# Side chains at the interface of an oxidoreductase and a minibinder

A single tryptophan stands out among the largely nonpolar residues of this binding site on an NAD(P)-dependent oxidoreductase from Limosilactobacillus fermentum.

Target sequence: MTVLEQDALTLSKDELANFDVVVNAFSTSPAEADNHQKLAEHLVHRLGGDQRLLVILGAGSLLDGADDHLVVDDIKKTPGADAWIAIPEGQKKELDYLRTVSGIDWVGISPSYTFKPGPASDQMLVGNDHLLRNDAGESYTTAGTMAKAMVAEILHPAHHRECFTVANS

Starting minibinder, 71 residues: MKILIISLDPDGFLDEKNSLDNVYFIPFDPSKSVEKLKEFFKSKKVDNEEFKANYSFSIELLKFLKEKLKQ

Predicted complex (target, then binder):
Amino acid sequence: MTVLEQDALTLSKDELANFDVVVNAFSTSPAEADNHQKLAEHLVHRLGGDQRLLVILGAGSLLDGADDHLVVDDIKKTPGADAWIAIPEGQKKELDYLRTVSGIDWVGISPSYTFKPGPASDQMLVGNDHLLRNDAGESYTTAGTMAKAMVAEILHPAHHRECFTVANS
Amino acid sequence: MKILIISLDPDGFLDEKNSLDNVYFIPFDPSKSVEKLKEFFKSKKVDNEEFKANYSFSIELLKFLKEKLKQ
């Protein structure tokens, strides 16, 4: 494995052409949250139709409840959210942008409500655009579950130009 | 298959000791983003599980890639 010492926002089309799959697990501070969309635009403008782009998104872009409200609206109600809400809002803008893209085989993977460290679930829950809950009513995704879902999608493409979500059982 | 991963690597975990053929890694803005994220959450005195999950995601991703690609 090679670590490339380069800013992702400076990758050229010719440099990107070396890869079959690009995994965008980009994350920012709240002050720099607009960079979620900026990096997505940069990659989309430089990737070709024979390449895949997989993007980690956030639970704020998922729908919940009988009224199909955005989860980011629930997040805004939590104490202290003002300090970091720009991150899920930036990820929402990133997803809105990706949904306009038709020339690149992109796939978004969202964690559930809480994204936390931990091993992969033995039996992960899989959904589309709605927040998942396990039998105990919990909504969370461990880093292991997210990584397992990502590798499965890389090796066995099941989604195209859409977002899906996973959670621990 | 050649895979480029753009992710956090604040501890330098993704070095030659953790190599996997045809997997390439670019830490996004490693001099700014990681330190700014650490400083932001430290200044708020809040333990952010999502930030910690992004730390561990690269480790878990390489673990599963090694399992599935080595056969």

The binder's two strands pair with target strands, its first helix reaches that tryptophan, W84, and its second helix lies across target F115, M150 and V151. All structures and effects on binding described here come from computation, not measurement. Each round is compared with the parent sequence, the best design up to that point.

## Round 1: E50D

What does a shorter acid do in the binder's second helix?

Prediction: Binding is essentially unchanged, and the parent sequence stays. Binder E50 rests against target F115 and shares a backbone hydrogen bond with it, whereas aspartate only grazes it. That close contact appears dispensable.

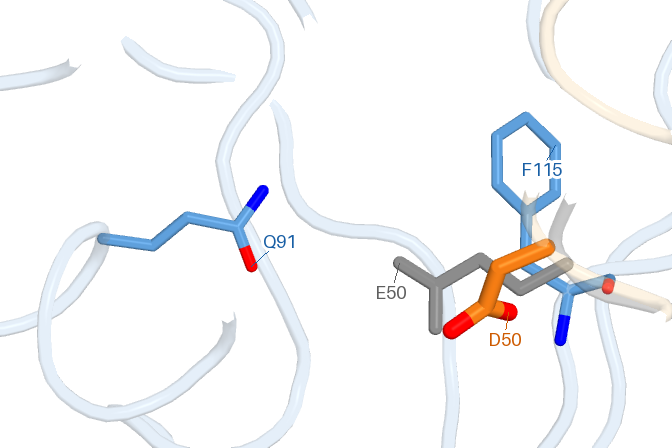
E50D near target Q91 and F115, with the old side chain gray, the new one orange and target residues blue. Only one of the repeated predictions is pictured each time, with dashes for its possible hydrogen bonds; the text goes by what most predictions agree on, which may be fewer bonds.

## Round 2: S7A and N54Y

How do alanine in the first strand and tyrosine in the second helix fare?

Prediction: They bring a predicted gain, and both are carried forward. Binder A7 settles against target A25, which serine only brushed. Binder Y54 keeps asparagine's contact with target S27, adds F26, I56 and F115, and hydrogen-bonds to Q91. A ring with a polar tip plausibly suits this mixed surface, though neither replacement is tested alone.

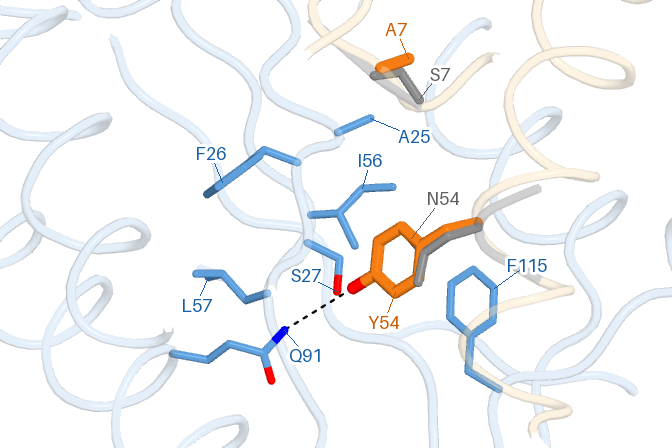
N54Y and S7A with target A25, F26, S27, I56, Q91 and F115.

## Round 3: I26L

Does moving a side-chain branch matter in the second strand?

Prediction: Little changes, so isoleucine stays. Leucine still meets target L4, A8 and L11 and adds Q6, while binder Y24 loses target L4. The two isomers seem to serve equally well.

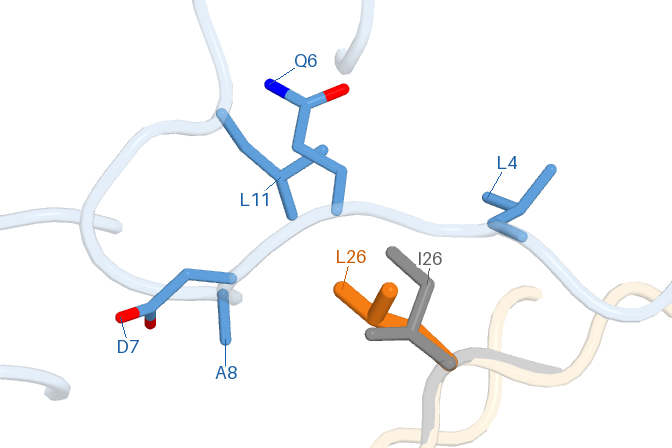
I26L beside target L4, Q6, A8 and L11.

## Round 4: L4N and F25I

What follows from an amide in the first strand and isoleucine in the second?

Prediction: The predicted loss is large, and both are discarded. Binder L4 lies against target F19 and V22, with backbone bonds to V21 and V23. Asparagine gives up V22 and V23, bonding to target N18, D20 and V21 as the binder shifts. Binder I25 loses phenylalanine's contacts with target M1 and T2. A polar group on a greasy patch may upset the strand pairing, but either replacement could contribute.

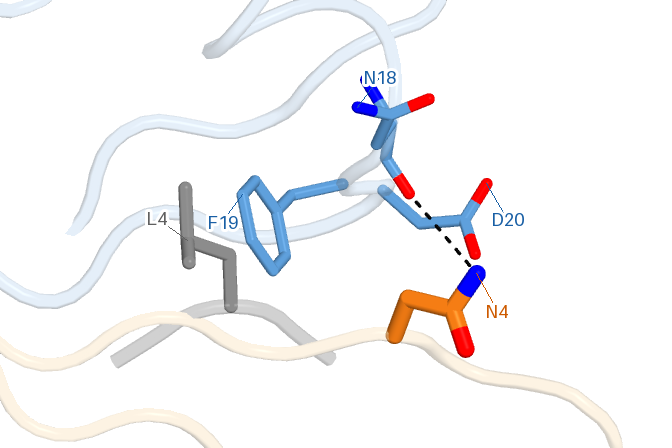
L4N near target N18, F19 and D20, with the old binder superimposed on the new pose.

## Round 5: K17V and E49T

What happens when a loop and the second helix each give up a charge?

Prediction: A predicted gain puts both into the parent sequence. Binder V17 skims target M1, where lysine had no lasting contact, and T49 touches target K116 as glutamate did. Nearby, binder L14 gains target V3, and binder L20 and V23 close on target M1. A better-seated loop may help, although the two effects cannot be separated.

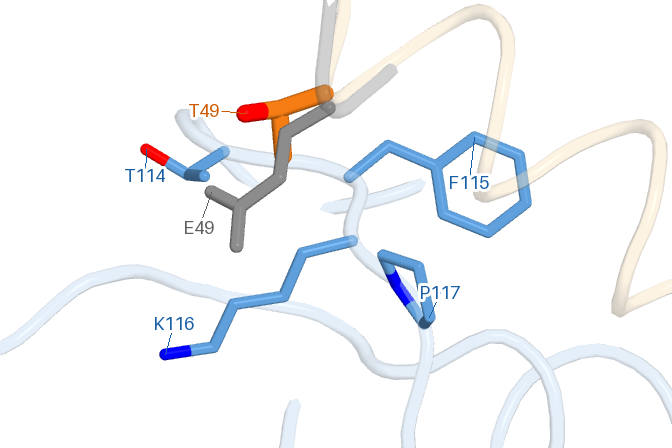
E49T beside target T114, F115, K116 and P117.

## Round 6: L4F and F57M

Suppose the first strand acquires a ring while the second helix gives one up?

Prediction: The result is a predicted loss, and neither is kept. Binder F4 retains leucine's contacts and adds target L4, L11 and L16, but binder M1 and I3 leave target V21. Binder M57 picks up target F115 while losing A25 and A147. Crowding at the strand or poorer filling beneath the helix could be responsible.

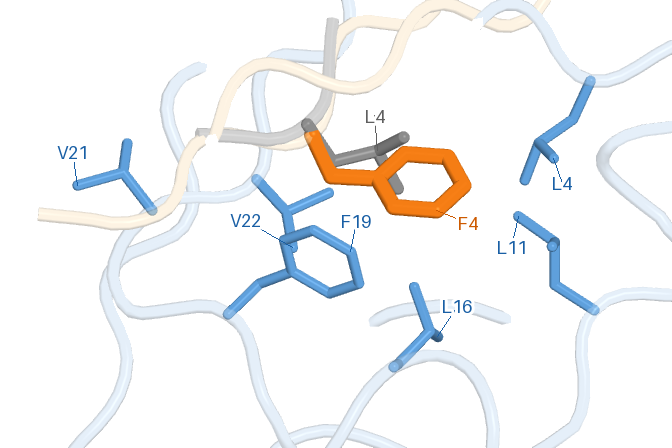
L4F among target L4, L11, L16, F19, V21 and V22.

## Round 7: F28Y and F64L

How does the binder respond to replacing phenylalanines in a loop and the second helix?

Prediction: Binding holds about level, leaving the parent sequence in place. Either ring at binder position 28 meets target F26. Binder L64 keeps target K148 and V151 but lets go of A120 and A147, suggesting that phenylalanine's full reach is unnecessary.

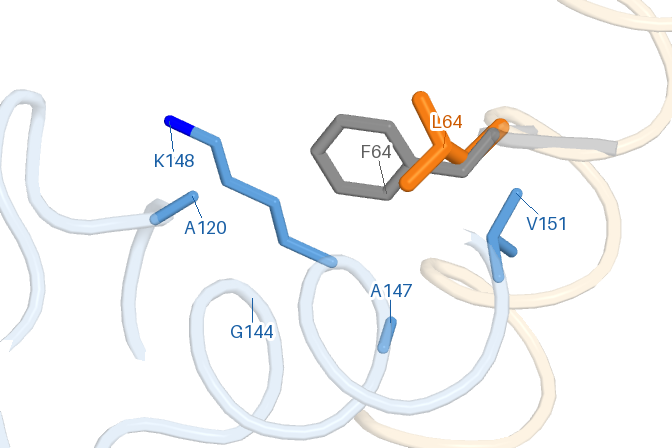
F64L with target A120, A147, K148 and V151.

## Round 8: I3S and V23T

What does a hydroxyl side chain in each strand do?

Prediction: This pair is dropped after a predicted loss. Binder I3 sits against target V21, whereas serine makes only glancing contact with V21 and F19. Binder T23 preserves valine's contact with target M1 and backbone bond to T2. Reduced nonpolar cover at binder position 3 is a possible cause, though it is not isolated.

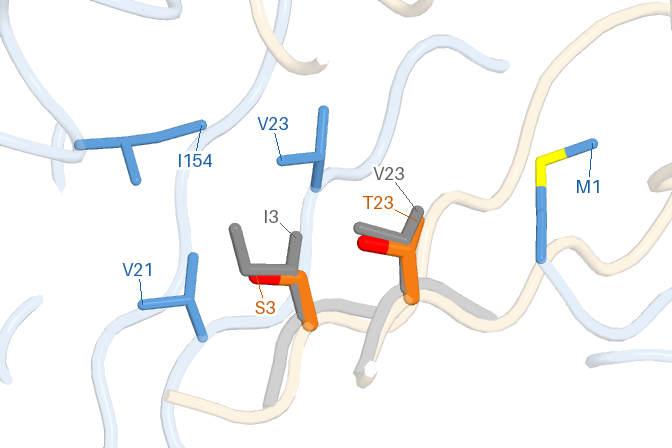
V23T and I3S with target M1, V21, V23 and I154.

## Round 9: I26L and V46I

Does the second-strand leucine behave differently alongside a larger loop residue?

Prediction: Neither gain nor loss emerges, and the pair is set aside. Binder L26 covers target L4, A8 and L11 just as isoleucine does. Binder I46, like valine, only brushes target W84, now with A83 as well.

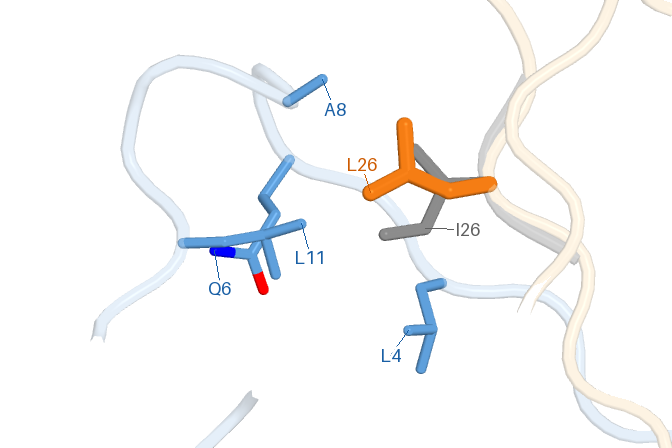
I26L near target L4, Q6, A8 and L11.

## Round 10: V17M and F64H

What comes of methionine in a loop and histidine in the second helix?

Prediction: The design roughly ties with the parent sequence, which stays. Binder M17 turns a faint contact with target M1 into a close one with a backbone hydrogen bond. Binder H64 keeps target A147 and V151 but loses A120 and K148. These effects may be small or may cancel.

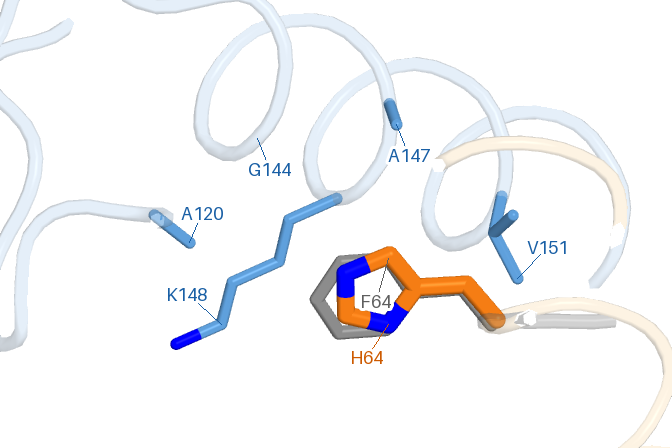
F64H facing target A120, A147, K148 and V151.

## Round 11: L20I

Is this loop position sensitive to branching?

Prediction: No appreciable change results, and leucine remains. Both residues lie against target M1 and bond to its backbone, so the replacement offers little that is new.

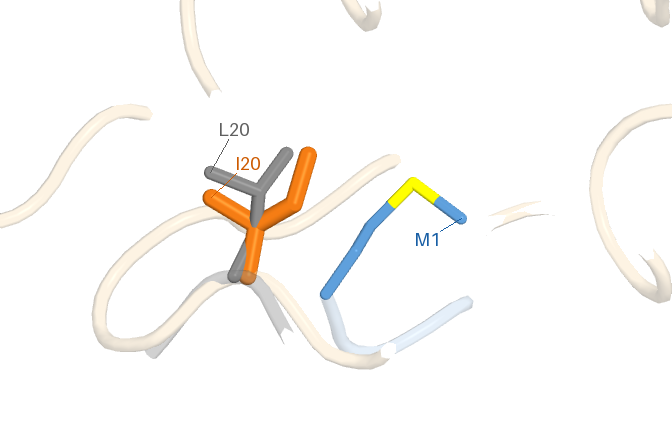
L20I next to target M1.

## Round 12: I5V

What does trimming a carbon from this first-strand residue do?

Prediction: Binding stays much the same, and valine is not adopted. Both side chains only graze target V23, which probably explains the indifference.

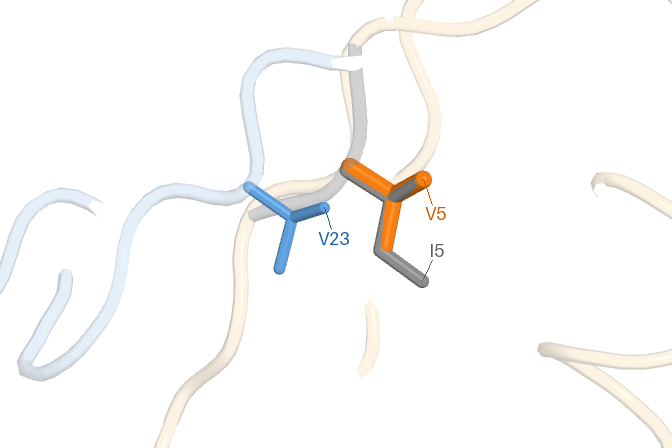
I5V beside target V23.

## Round 13: E60S

How does a small neutral residue compare with glutamate in the second helix?

Prediction: The two come out about even, so glutamate stays. Binder E60 rests on target A143 and G144, while serine merely skims these and A147. With no charged partner among them, glutamate may contribute little.

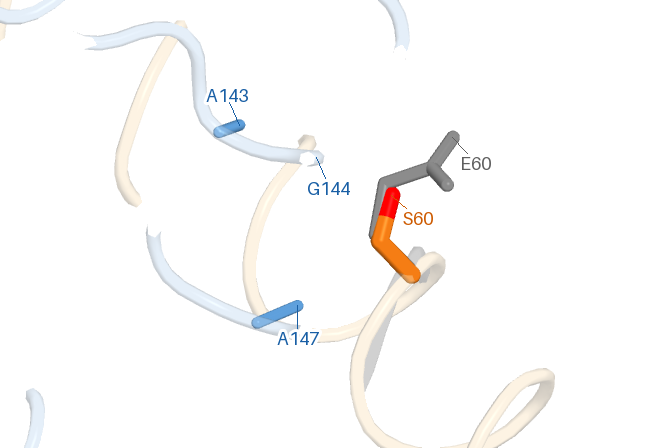
E60S opposite target A143, G144 and A147.

## Round 14: A53K and F57Q

What if the second helix carries a new charge and an amide?

Prediction: A large predicted loss rules the pair out. Binder K53 keeps alanine's contacts with target F115 and K116. Binder Q57 holds target M146 and M150 and adds F115, but loses A25, I56 and A147. Binder Y54 also loses target I56, and binder T49 and K52 leave target K116 and P117. Glutamine probably suits this nonpolar surface poorly, and lysine's bulk may displace its neighbours.

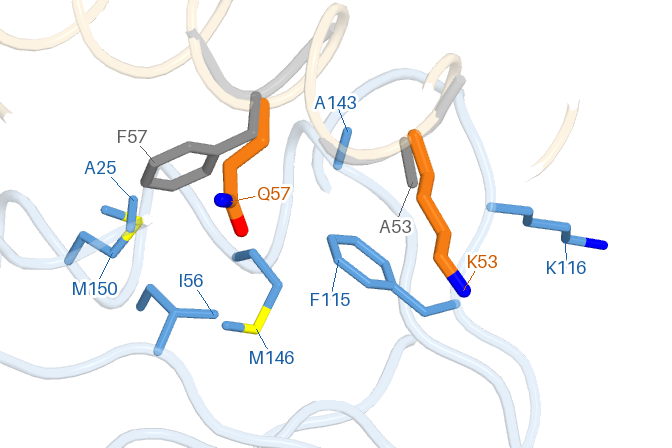
F57Q and A53K with target A25, I56, F115, K116, M146 and M150.

## Round 15: L61F

Does another aromatic ring in the second helix make a difference?

Prediction: The effect is negligible, and leucine is retained. Phenylalanine extends leucine's contact with target M150 to V151 and I154, while binder I3 loses target V21. Wider contact alone does not ensure a predicted gain.

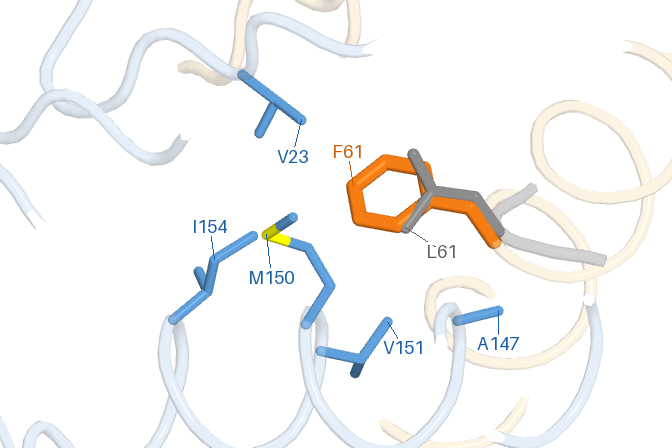
L61F among target V23, M150, V151 and I154.

## Round 16: D29P

What does proline do in the loop after the second strand?

Prediction: It yields a predicted gain and is kept. Aspartate has no stable target partner, whereas binder P29 lies against target F26, and binder S33 gains a hydrogen bond to target E32. Proline may help by stiffening the loop and offering a nonpolar ring. It also removes a charge that sits near target D7 and E32 in the starting design.

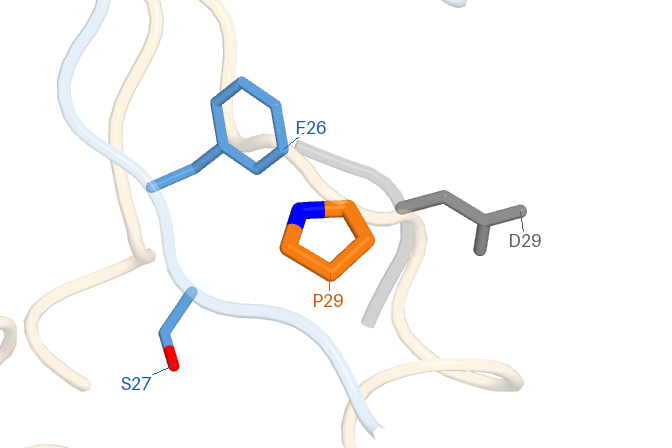
D29P beside target F26 and S27.

## What this target wants

The best design carries S7A, K17V, D29P, E49T and N54Y. It shows a large predicted gain over the start, and its interface is modelled with confidence.

Final sequence: MKILIIALDPDGFLDEVNSLDNVYFIPFPPSKSVEKLKEFFKSKKVDNTEFKAYYSFSIELLKFLKEKLKQ

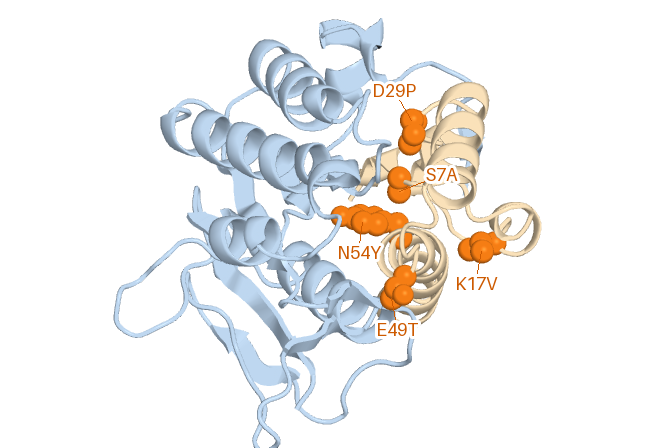
The whole final complex, with the target pale blue, the binder pale orange and side chains that differ from the start as orange spheres.

The predictions favor paired strands with nonpolar side chains: binder L4 and I6 along target V21 to A25, and isoleucine or leucine at binder position 26. On the second helix they favor F57 against target A25, I56 and M150, and Y54 reaching target Q91, together with A7 on the strand. They also favor proline at binder position 29, the only gain traced to a single replacement, and the uncharged pair V17 and T49.

Binder positions 5, 20, 28, 46, 50, 60, 61 and 64 tolerate the replacements tried without predicted benefit. The predictions argue against polar residues at binder positions 3 and 4, extra bulk at 4, and removing the ring at 57, though each warning rests on paired replacements.